The target is an anti-sigma factor antagonist from Planctomycetia, possibly a single domain of it.

Target sequence: MTNTKRIDVSESASVTVVRFKDSKIIDPESIQELGAELFDLIEQDDRKKLVLNFSDIEFLSSAALGKLITFDKKAKRAGSRLILTNISPEIFQVFAITNLDKLFEIKDTEADGLAVL

Starting nanobody, numbered sequentially rather than by an antibody scheme: QVQLVESGGGLVQAGGSLRLSCAASRRLPSVLIWAWFRQAPGKEREFVAKIIELIGETTYGDSVKGRFTISRDKGKNTVYLQMDSLKPEDTAVYYCAAVEAIMSPGRYYLEDYWGQGTQVTVSS

Folding the sequences together gives this model.
Amino acid sequence: MTNTKRIDVSESASVTVVRFKDSKIIDPESIQELGAELFDLIEQDDRKKLVLNFSDIEFLSSAALGKLITFDKKAKRAGSRLILTNISPEIFQVFAITNLDKLFEIKDTEADGLAVL
Amino acid sequence: QVQLVESGGGLVQAGGSLRLSCAASRRLPSVLIWAWFRQAPGKEREFVAKIIELIGETTYGDSVKGRFTISRDKGKNTVYLQMDSLKPEDTAVYYCAAVEAIMSPGRYYLEDYWGQGTQVTVSS
Repeated sequence: MTNTKRIDVSESASVTVVRFKDSKIIDPESIQELGAELFDLIEQDDRKKLVLNFSDIEFLSSAALGKLITFDKKAKRAGSRLILTNISPEIFQVFAITNLDKLFEIKDTEADGLAVL
Repeated sequence: QVQLVESGGGLVQAGGSLRLSCAASRRLPSVLIWAWFRQAPGKEREFVAKIIELIGETTYGDSVKGRFTISRDKGKNTVYLQMDSLKPEDTAVYYCAAVEAIMSPGRYYLEDYWGQGTQVTVSS
């Protein structure tokens, strides 16, 4: 539970579950705020088990994707495990063409992500 | 409409080098990959190289690995192909390609852009 602009944070079975407040994250200020909020989960809050649920996302810009890459790097360096879930077929095309489906650990649903953490 | 324009092709002797350039008519702020393909007479189009814009990771076709290098000006509209140790079998029309994520009303999709090609001829 945090008072954040871009993400909703909850806990399920000792796992930090993140939802996005915006369906489209396009402008530079929103992308910077998103990055900062995600990075704090690792750097300030030391969360070790995280699920990022993409159910609410309709569009993911290349800049926002860059923030996700940095987030994953920070998580790995801190010994945290990050799983992405509920990615629509349209958005998954972006992951597939950029080989980011090999970088990230991805599960179909939030329940699937929770089951392996 | 985005136009990709290749340049730098020509005639070169075997063992020589060429550097191809490809410029987009505008910046592609949502570009995901840049790629080079080639097509020799009577053959199907062959993958040559790609670079992932965000992370700079490169991939090469087996026939050019170790001899060709793809690069780009990060955040700009230009991609390059350095071709070293050229062989007669590298003779082809070389095409630049890019893929951009496009948002349109009711849809989010990937858009492919292709150049018209530049001829590379390697003489023995």

All structures and binding effects described here are computed predictions, not laboratory measurements.

What happens when L32F puts an aromatic ring into the binder's CDR1?

Prediction: Binding is reduced. The original leucine rests against Val94 and Thr98 on a target helix, whereas the phenylalanine candidate cannot be placed on the target with confidence. The ring may be the wrong shape for this spot. The starting design remains the current lead.

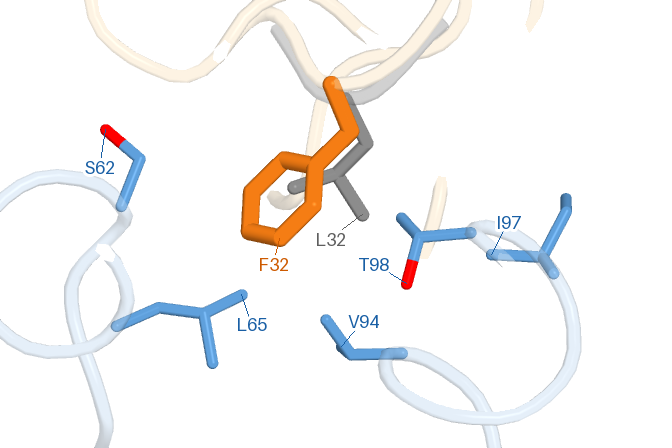
L32F beside target Val94, Ile97 and Thr98, with the old side chain gray, the new one orange and target residues blue. Dashes in these pictures mark polar contacts in a single prediction; a bond that most other predictions lack is treated as absent in the text.

How does the binder respond to I55L in CDR2 together with I102V in CDR3?

Prediction: The pair is predicted to improve binding and becomes the current lead. Binder Ile55 only grazes target Ile69, while leucine, branching farther from the backbone, reaches target Leu100. Position 102 makes no lasting contact either way, and binder Val99 slips off target Ile97. The new hydrophobic contact is a plausible cause, although neither substitution is tested alone.

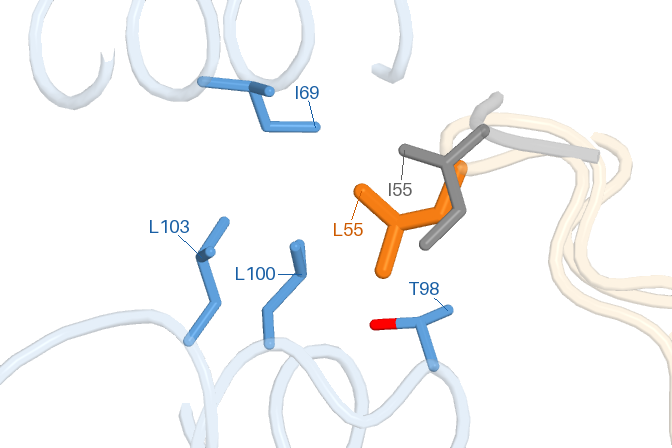
I55L with target Ile69, Thr98, Leu100 and Leu103.

What does S30N, a longer polar side chain in CDR1, do?

Prediction: Binding is improved, and Asn30 is carried forward. Serine merely brushes target Ser62, but asparagine forms a hydrogen bond to that residue's backbone. The extra reach of the amide probably matters more than the contact that binder Leu54 loses with Ser62.

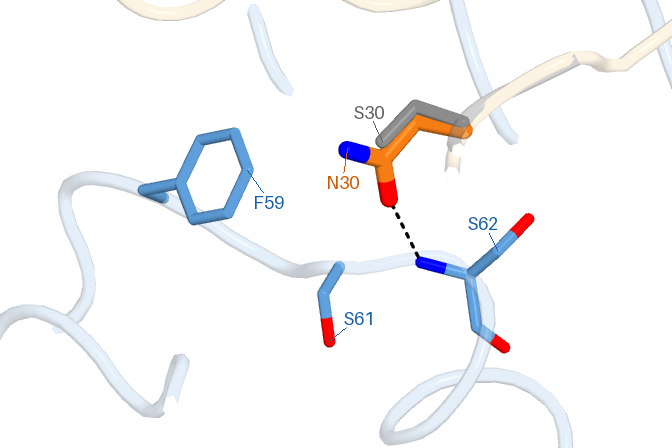
S30N near target Phe59, Ser61 and Ser62.

How does a candidate with L54R in CDR2 and L110V in CDR3 fare?

Prediction: Binding is greatly reduced, so both substitutions are dropped. In the current lead, Leu54 lies against target Leu65 and Ile69, and Leu110 against target Gln93 and Ile97. The candidate yields no reliable bound structure. A charge on a hydrophobic patch could be costly, as could a shorter side chain at 110, but the effects cannot be separated.

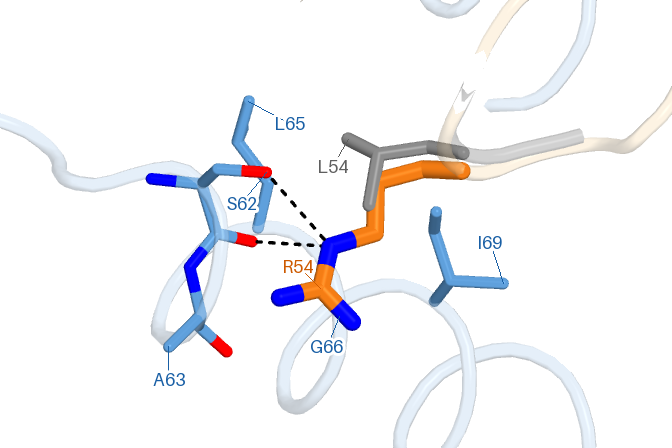
L54R among target Ser62, Leu65, Gly66 and Ile69.

What follows when Y108S swaps a CDR3 tyrosine for serine?

Prediction: Binding is essentially unchanged, and the current lead stays. Tyr108 touches target Phe59, Glu90, Ile91 and Val94 and hydrogen-bonds to the backbone of target Leu60. Serine keeps only Phe59, and binder Glu57 loses its hydrogen bond to target Asn99. However, binder Asn30 gains contact with Phe59, and binder Leu32 and Val99 with target Ile97, which may compensate. A residue with many contacts can still be dispensable.

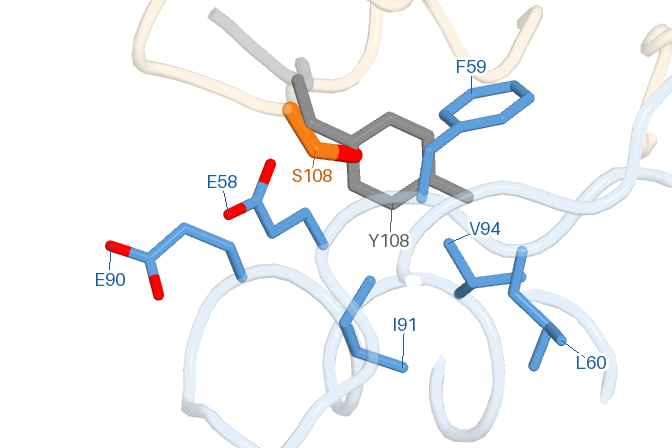
Y108S with target Phe59, Leu60, Glu90, Ile91 and Val94.

What about Y108Q, combined with I33V in CDR1?

Prediction: There is little change in binding, and neither substitution is kept. Valine at 33 meets target Ile97 just as isoleucine does. Glutamine at 108 retains target Phe59, Ile91 and the Leu60 backbone hydrogen bond, but gives up Glu90 and Val94. Elsewhere, binder Asn30, Leu32 and Leu54 pick up target Phe59, Ile97 and Gly66, respectively. Again the interface seems able to manage without a ring at 108.

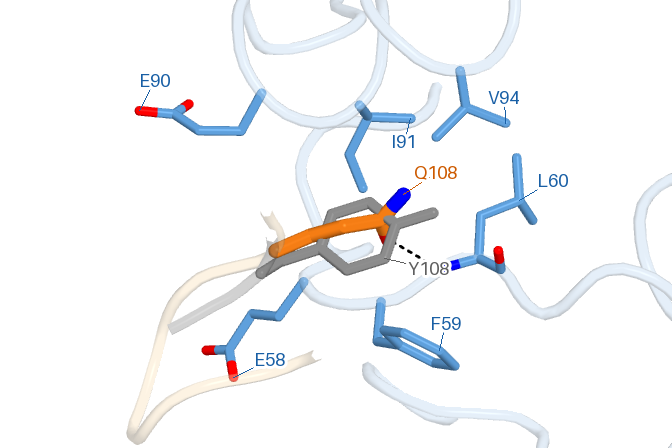
Y108Q with target Phe59, Leu60 and Ile91.

What is the effect of enlarging two side chains, with N30Y in CDR1 and V99I in CDR3?

Prediction: This combination is predicted to impair binding and is set aside. Binder Ile99 sits more firmly against target Ile97 than valine does. Tyr30 lies along target Phe59 and Ser61, but lacks the asparagine's hydrogen bond to the Ser62 backbone. That loss is a likely cause, though the isoleucine may also contribute.

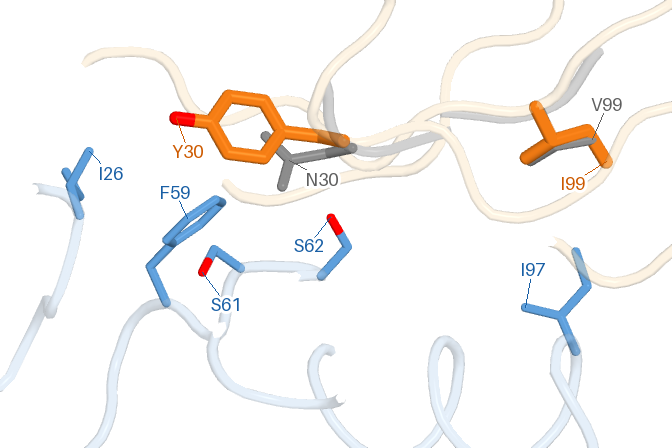
N30Y and V99I with target Phe59, Ser61, Ser62 and Ile97.

How does Y108W, with its larger ring system, compare with the current lead?

Prediction: Binding is reduced, so tyrosine stays. Tryptophan covers the same target side chains, and its backbone hydrogen bond goes to target Glu58 instead of Leu60. Binder Val99 gains contact with target Ile97, while binder Leu110 loses it. The added bulk may disturb how CDR3 settles on the target.

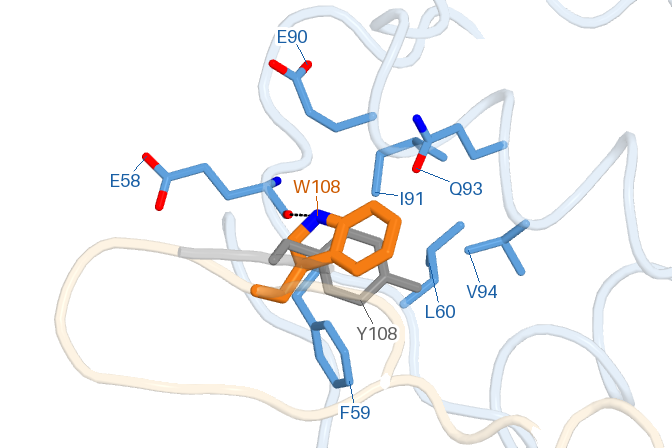
Y108W with target Glu58, Phe59, Leu60, Glu90, Ile91 and Val94.

What does P29E do by bringing a negative charge into CDR1?

Prediction: Binding stays about level, and the substitution is not adopted. Proline and glutamate alike only skim target Ser62. The position appears too peripheral for the charge to help or hurt.

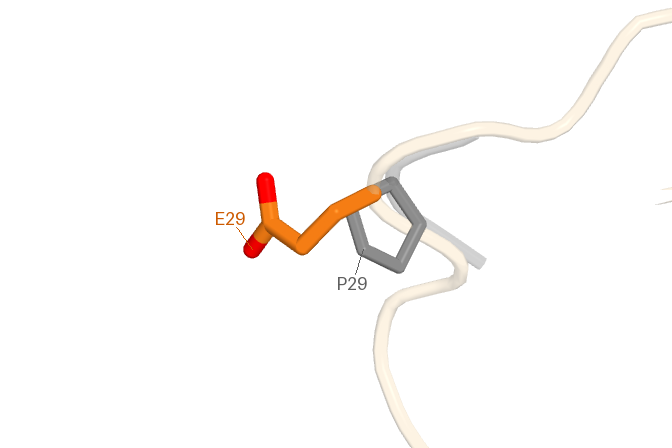
P29E, with no target residue close enough to be drawn.

How do L32N in CDR1 and Y108L in CDR3 perform together?

Prediction: They are predicted to impair binding, leaving the current lead in place. Asn32 touches target Ile97 and Thr98 but leaves Val94. Leu108 keeps target Phe59 and Glu90 while losing Ile91, Val94 and the Leu60 hydrogen bond. Gains elsewhere, including a salt bridge from binder Arg107 to target Glu90, do not make up the difference. Since position 108 tolerates serine, the polar amide at 32 is the stronger suspect, but it is not tested alone.

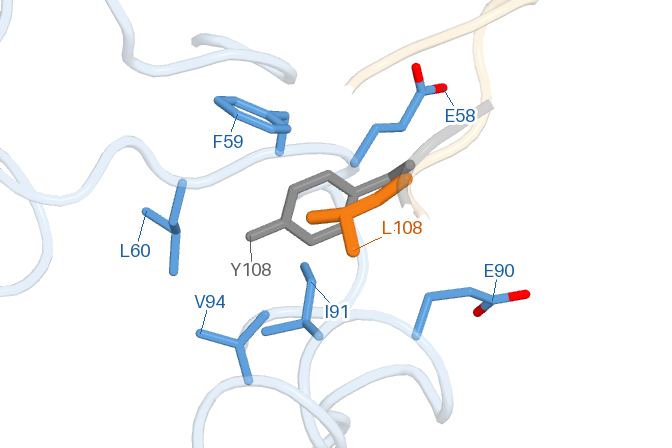
Y108L with target Phe59, Leu60, Glu90, Ile91 and Val94.

What happens with L32I, which exchanges leucine for its isomer?

Prediction: Binding is sharply reduced, and Leu32 is retained. Isoleucine still meets target Val94 and Thr98, so its own contacts do not explain the drop. Farther away, binder Ile52 and Glu57 both lose hold of target Asn99. Branching next to the backbone may shift the loops. With the phenylalanine and asparagine candidates, this suggests that leucine's particular shape matters here.

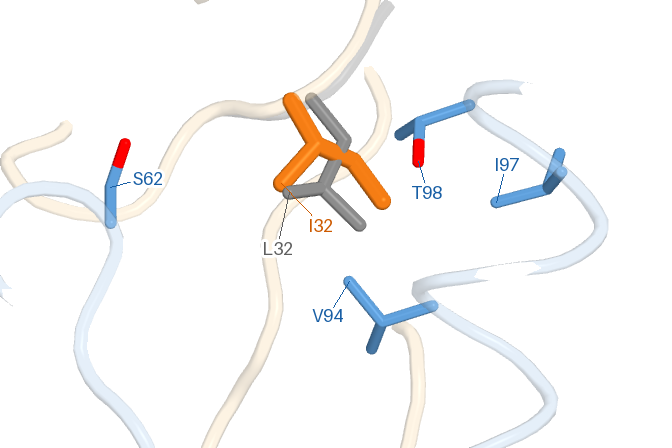
L32I beside target Val94, Ile97 and Thr98.

What results from combining M103Y and Y108S in CDR3?

Prediction: Binding is improved, and this candidate becomes the current lead. Like methionine, Tyr103 lies against the target loop residues Lys24, Glu58 and Phe59, but it adds a hydrogen bond to Glu58. Ser108 touches only Phe59. Binder Ala101 gains contact with Phe59 and binder Val99 with target Ile97, while binder Glu57 loses its bond to target Asn99. Because Y108S alone is neutral, the gain probably comes from Tyr103, perhaps helped by the room serine leaves.

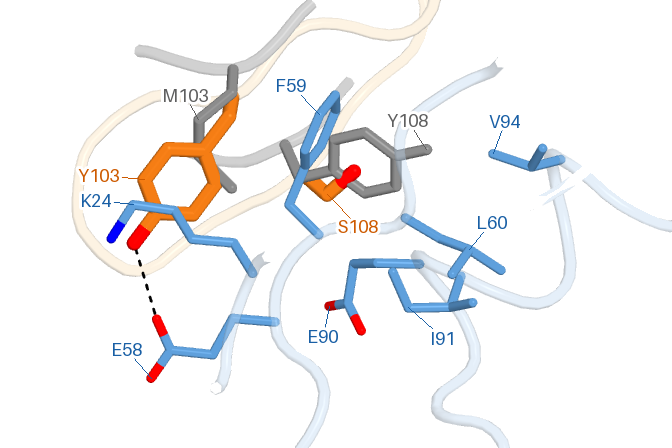
Y108S and M103Y with target Lys24, Glu58, Phe59 and Glu90.

What does Y103F do by removing that tyrosine's hydroxyl group?

Prediction: The substitution is predicted to impair binding and is discarded. Phenylalanine still touches target Lys24 and Phe59, but all contact with Glu58 disappears, including the hydrogen bond. As only the hydroxyl differs, its pairing with the acidic residue seems to be an important part of what tyrosine contributes.

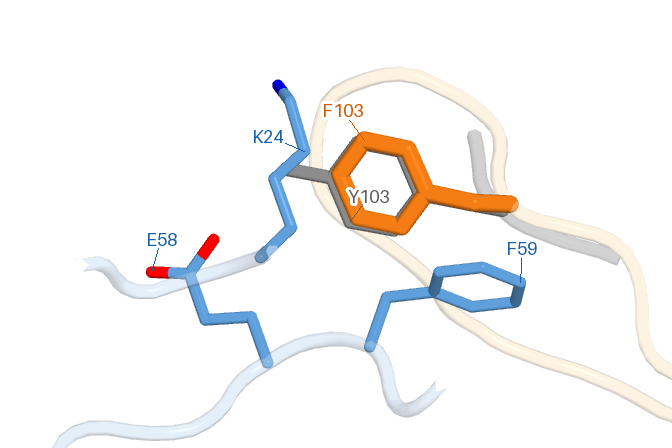
Y103F with target Lys24, Glu58 and Phe59.

How does L110F, an aromatic substitution later in CDR3, turn out?

Prediction: Binding is reduced, so Leu110 remains. In the current lead, this leucine touches only target Ile97, whereas phenylalanine spreads across Gln93, Val94 and Ile97. Binder Glu57 regains its bond to target Asn99, but binder Val99 loses Ile97. The ring may crowd out its neighbor, and wider coverage brings no predicted benefit.

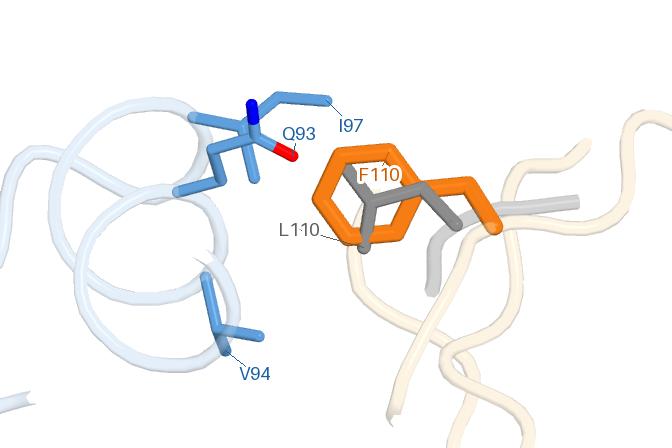
L110F beside target Gln93, Val94 and Ile97.

What if CDR3 takes both V99L and S108F?

Prediction: Binding is reduced, and neither substitution is carried forward. Binder Leu99 meets target Ile97, as valine does. Phe108 reaches target Glu90 and Val94 but leaves Phe59, which binder Ala101 also loses. Binder Leu54 and Glu57 regain target Ser62 and Asn99, respectively. The looser hold on Phe59 could explain the result, although either substitution might be responsible.

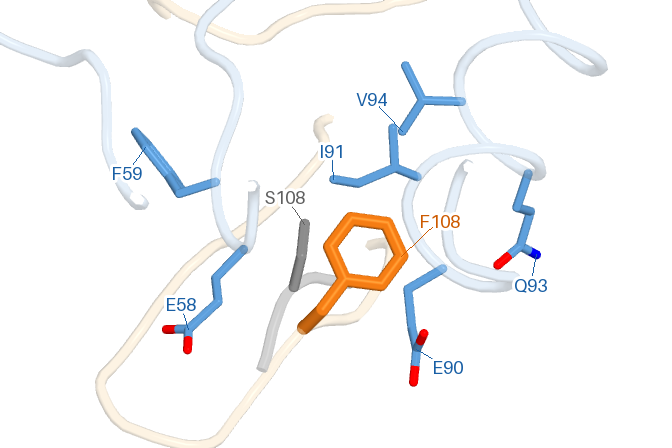
S108F with target Phe59, Glu90 and Val94.

What is the effect of N30V, a small hydrophobic substitution in CDR1?

Prediction: A large loss of binding follows, so asparagine stays. In the current lead, Asn30 nestles against target Phe59, Ser61 and Ser62 and hydrogen-bonds to the Ser62 backbone. Valine cannot form that bond and makes only a glancing contact with Ser62. Serine and tyrosine also miss the bond, which suggests that this site needs a polar group at the right distance.

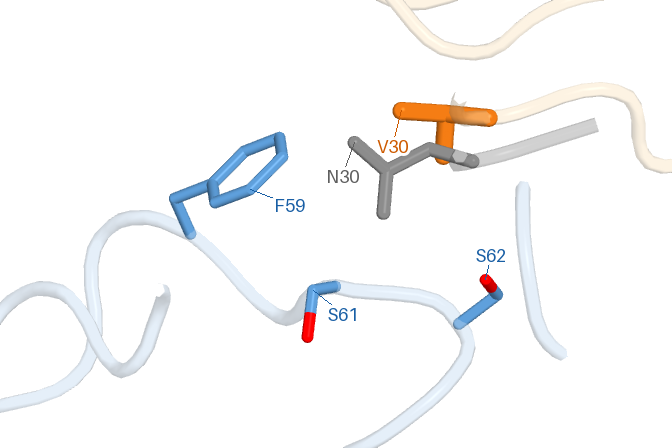
N30V near target Phe59, Ser61 and Ser62.

What happens when P105G replaces a rigid CDR3 proline with glycine?

Prediction: Binding is improved, and the candidate becomes the current lead. Neither residue has a persistent contact with the target, so contacts do not explain the gain. Glycine's freer backbone may let the loop adopt a better-fitting shape.

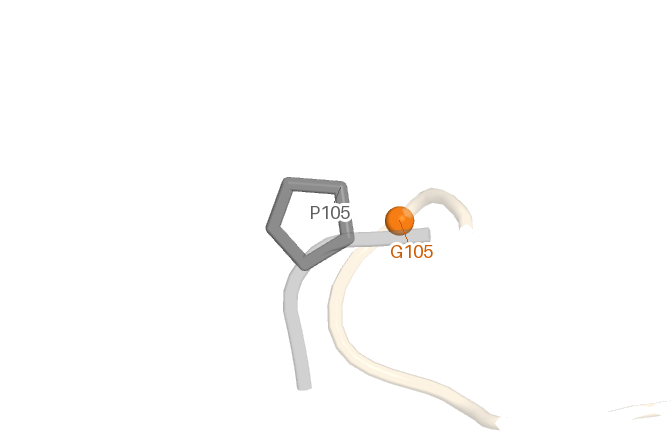
P105G, with the old binder laid onto the new pose and no target residue close enough to be drawn.

This candidate is the best overall, carrying S30N, I55L, I102V, M103Y, P105G and Y108S. Its interface is modelled with confidence, and its predicted binding is greatly improved over the start.

Final sequence: QVQLVESGGGLVQAGGSLRLSCAASRRLPNVLIWAWFRQAPGKEREFVAKIIELLGETTYGDSVKGRFTISRDKGKNTVYLQMDSLKPEDTAVYYCAAVEAVYSGGRSYLEDYWGQGTQVTVSS

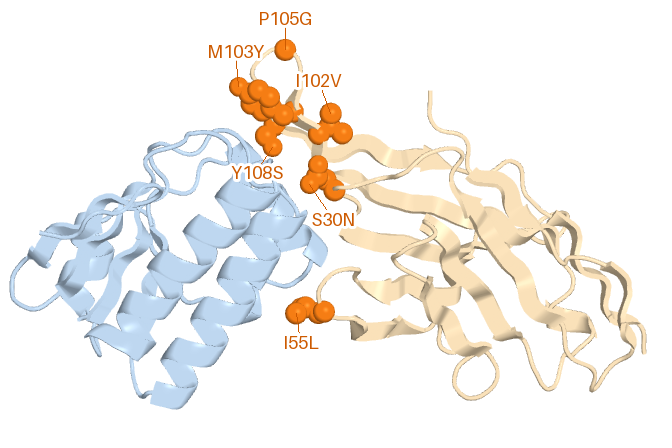
The whole final complex, with the target pale blue, the binder pale orange and side chains that differ from the start shown as orange spheres.

For this target, the predictions favor medium-sized aliphatic side chains against the helices. Binder Leu32 covers target Val94 and Thr98, with binder Ile52 on Thr98 and Asn99. Binder Ile33, Val99 and Leu110 gather around target Ile97, and binder Leu54 and Leu55 cover target Leu65, Ile69 and Leu100.

Around the target's loops, they favor well-placed hydrogen bonds: asparagine at binder position 30 for the Ser62 backbone, and tyrosine at 103 for Glu58. Both also touch target Phe59, as does binder Ala101. Serine suffices at binder position 108, and glycine is preferred to proline at 105.

The predictions argue against replacing binder Leu32, even with isoleucine, against losing either hydrogen bond, and against tryptophan at 108 or phenylalanine at 110. Arginine at 54, valine at 110 and larger residues at 99 also look unfavorable, though they appear only in combinations. Throughout, fit and well-placed polar groups count for more in predicted binding than the number of target residues touched.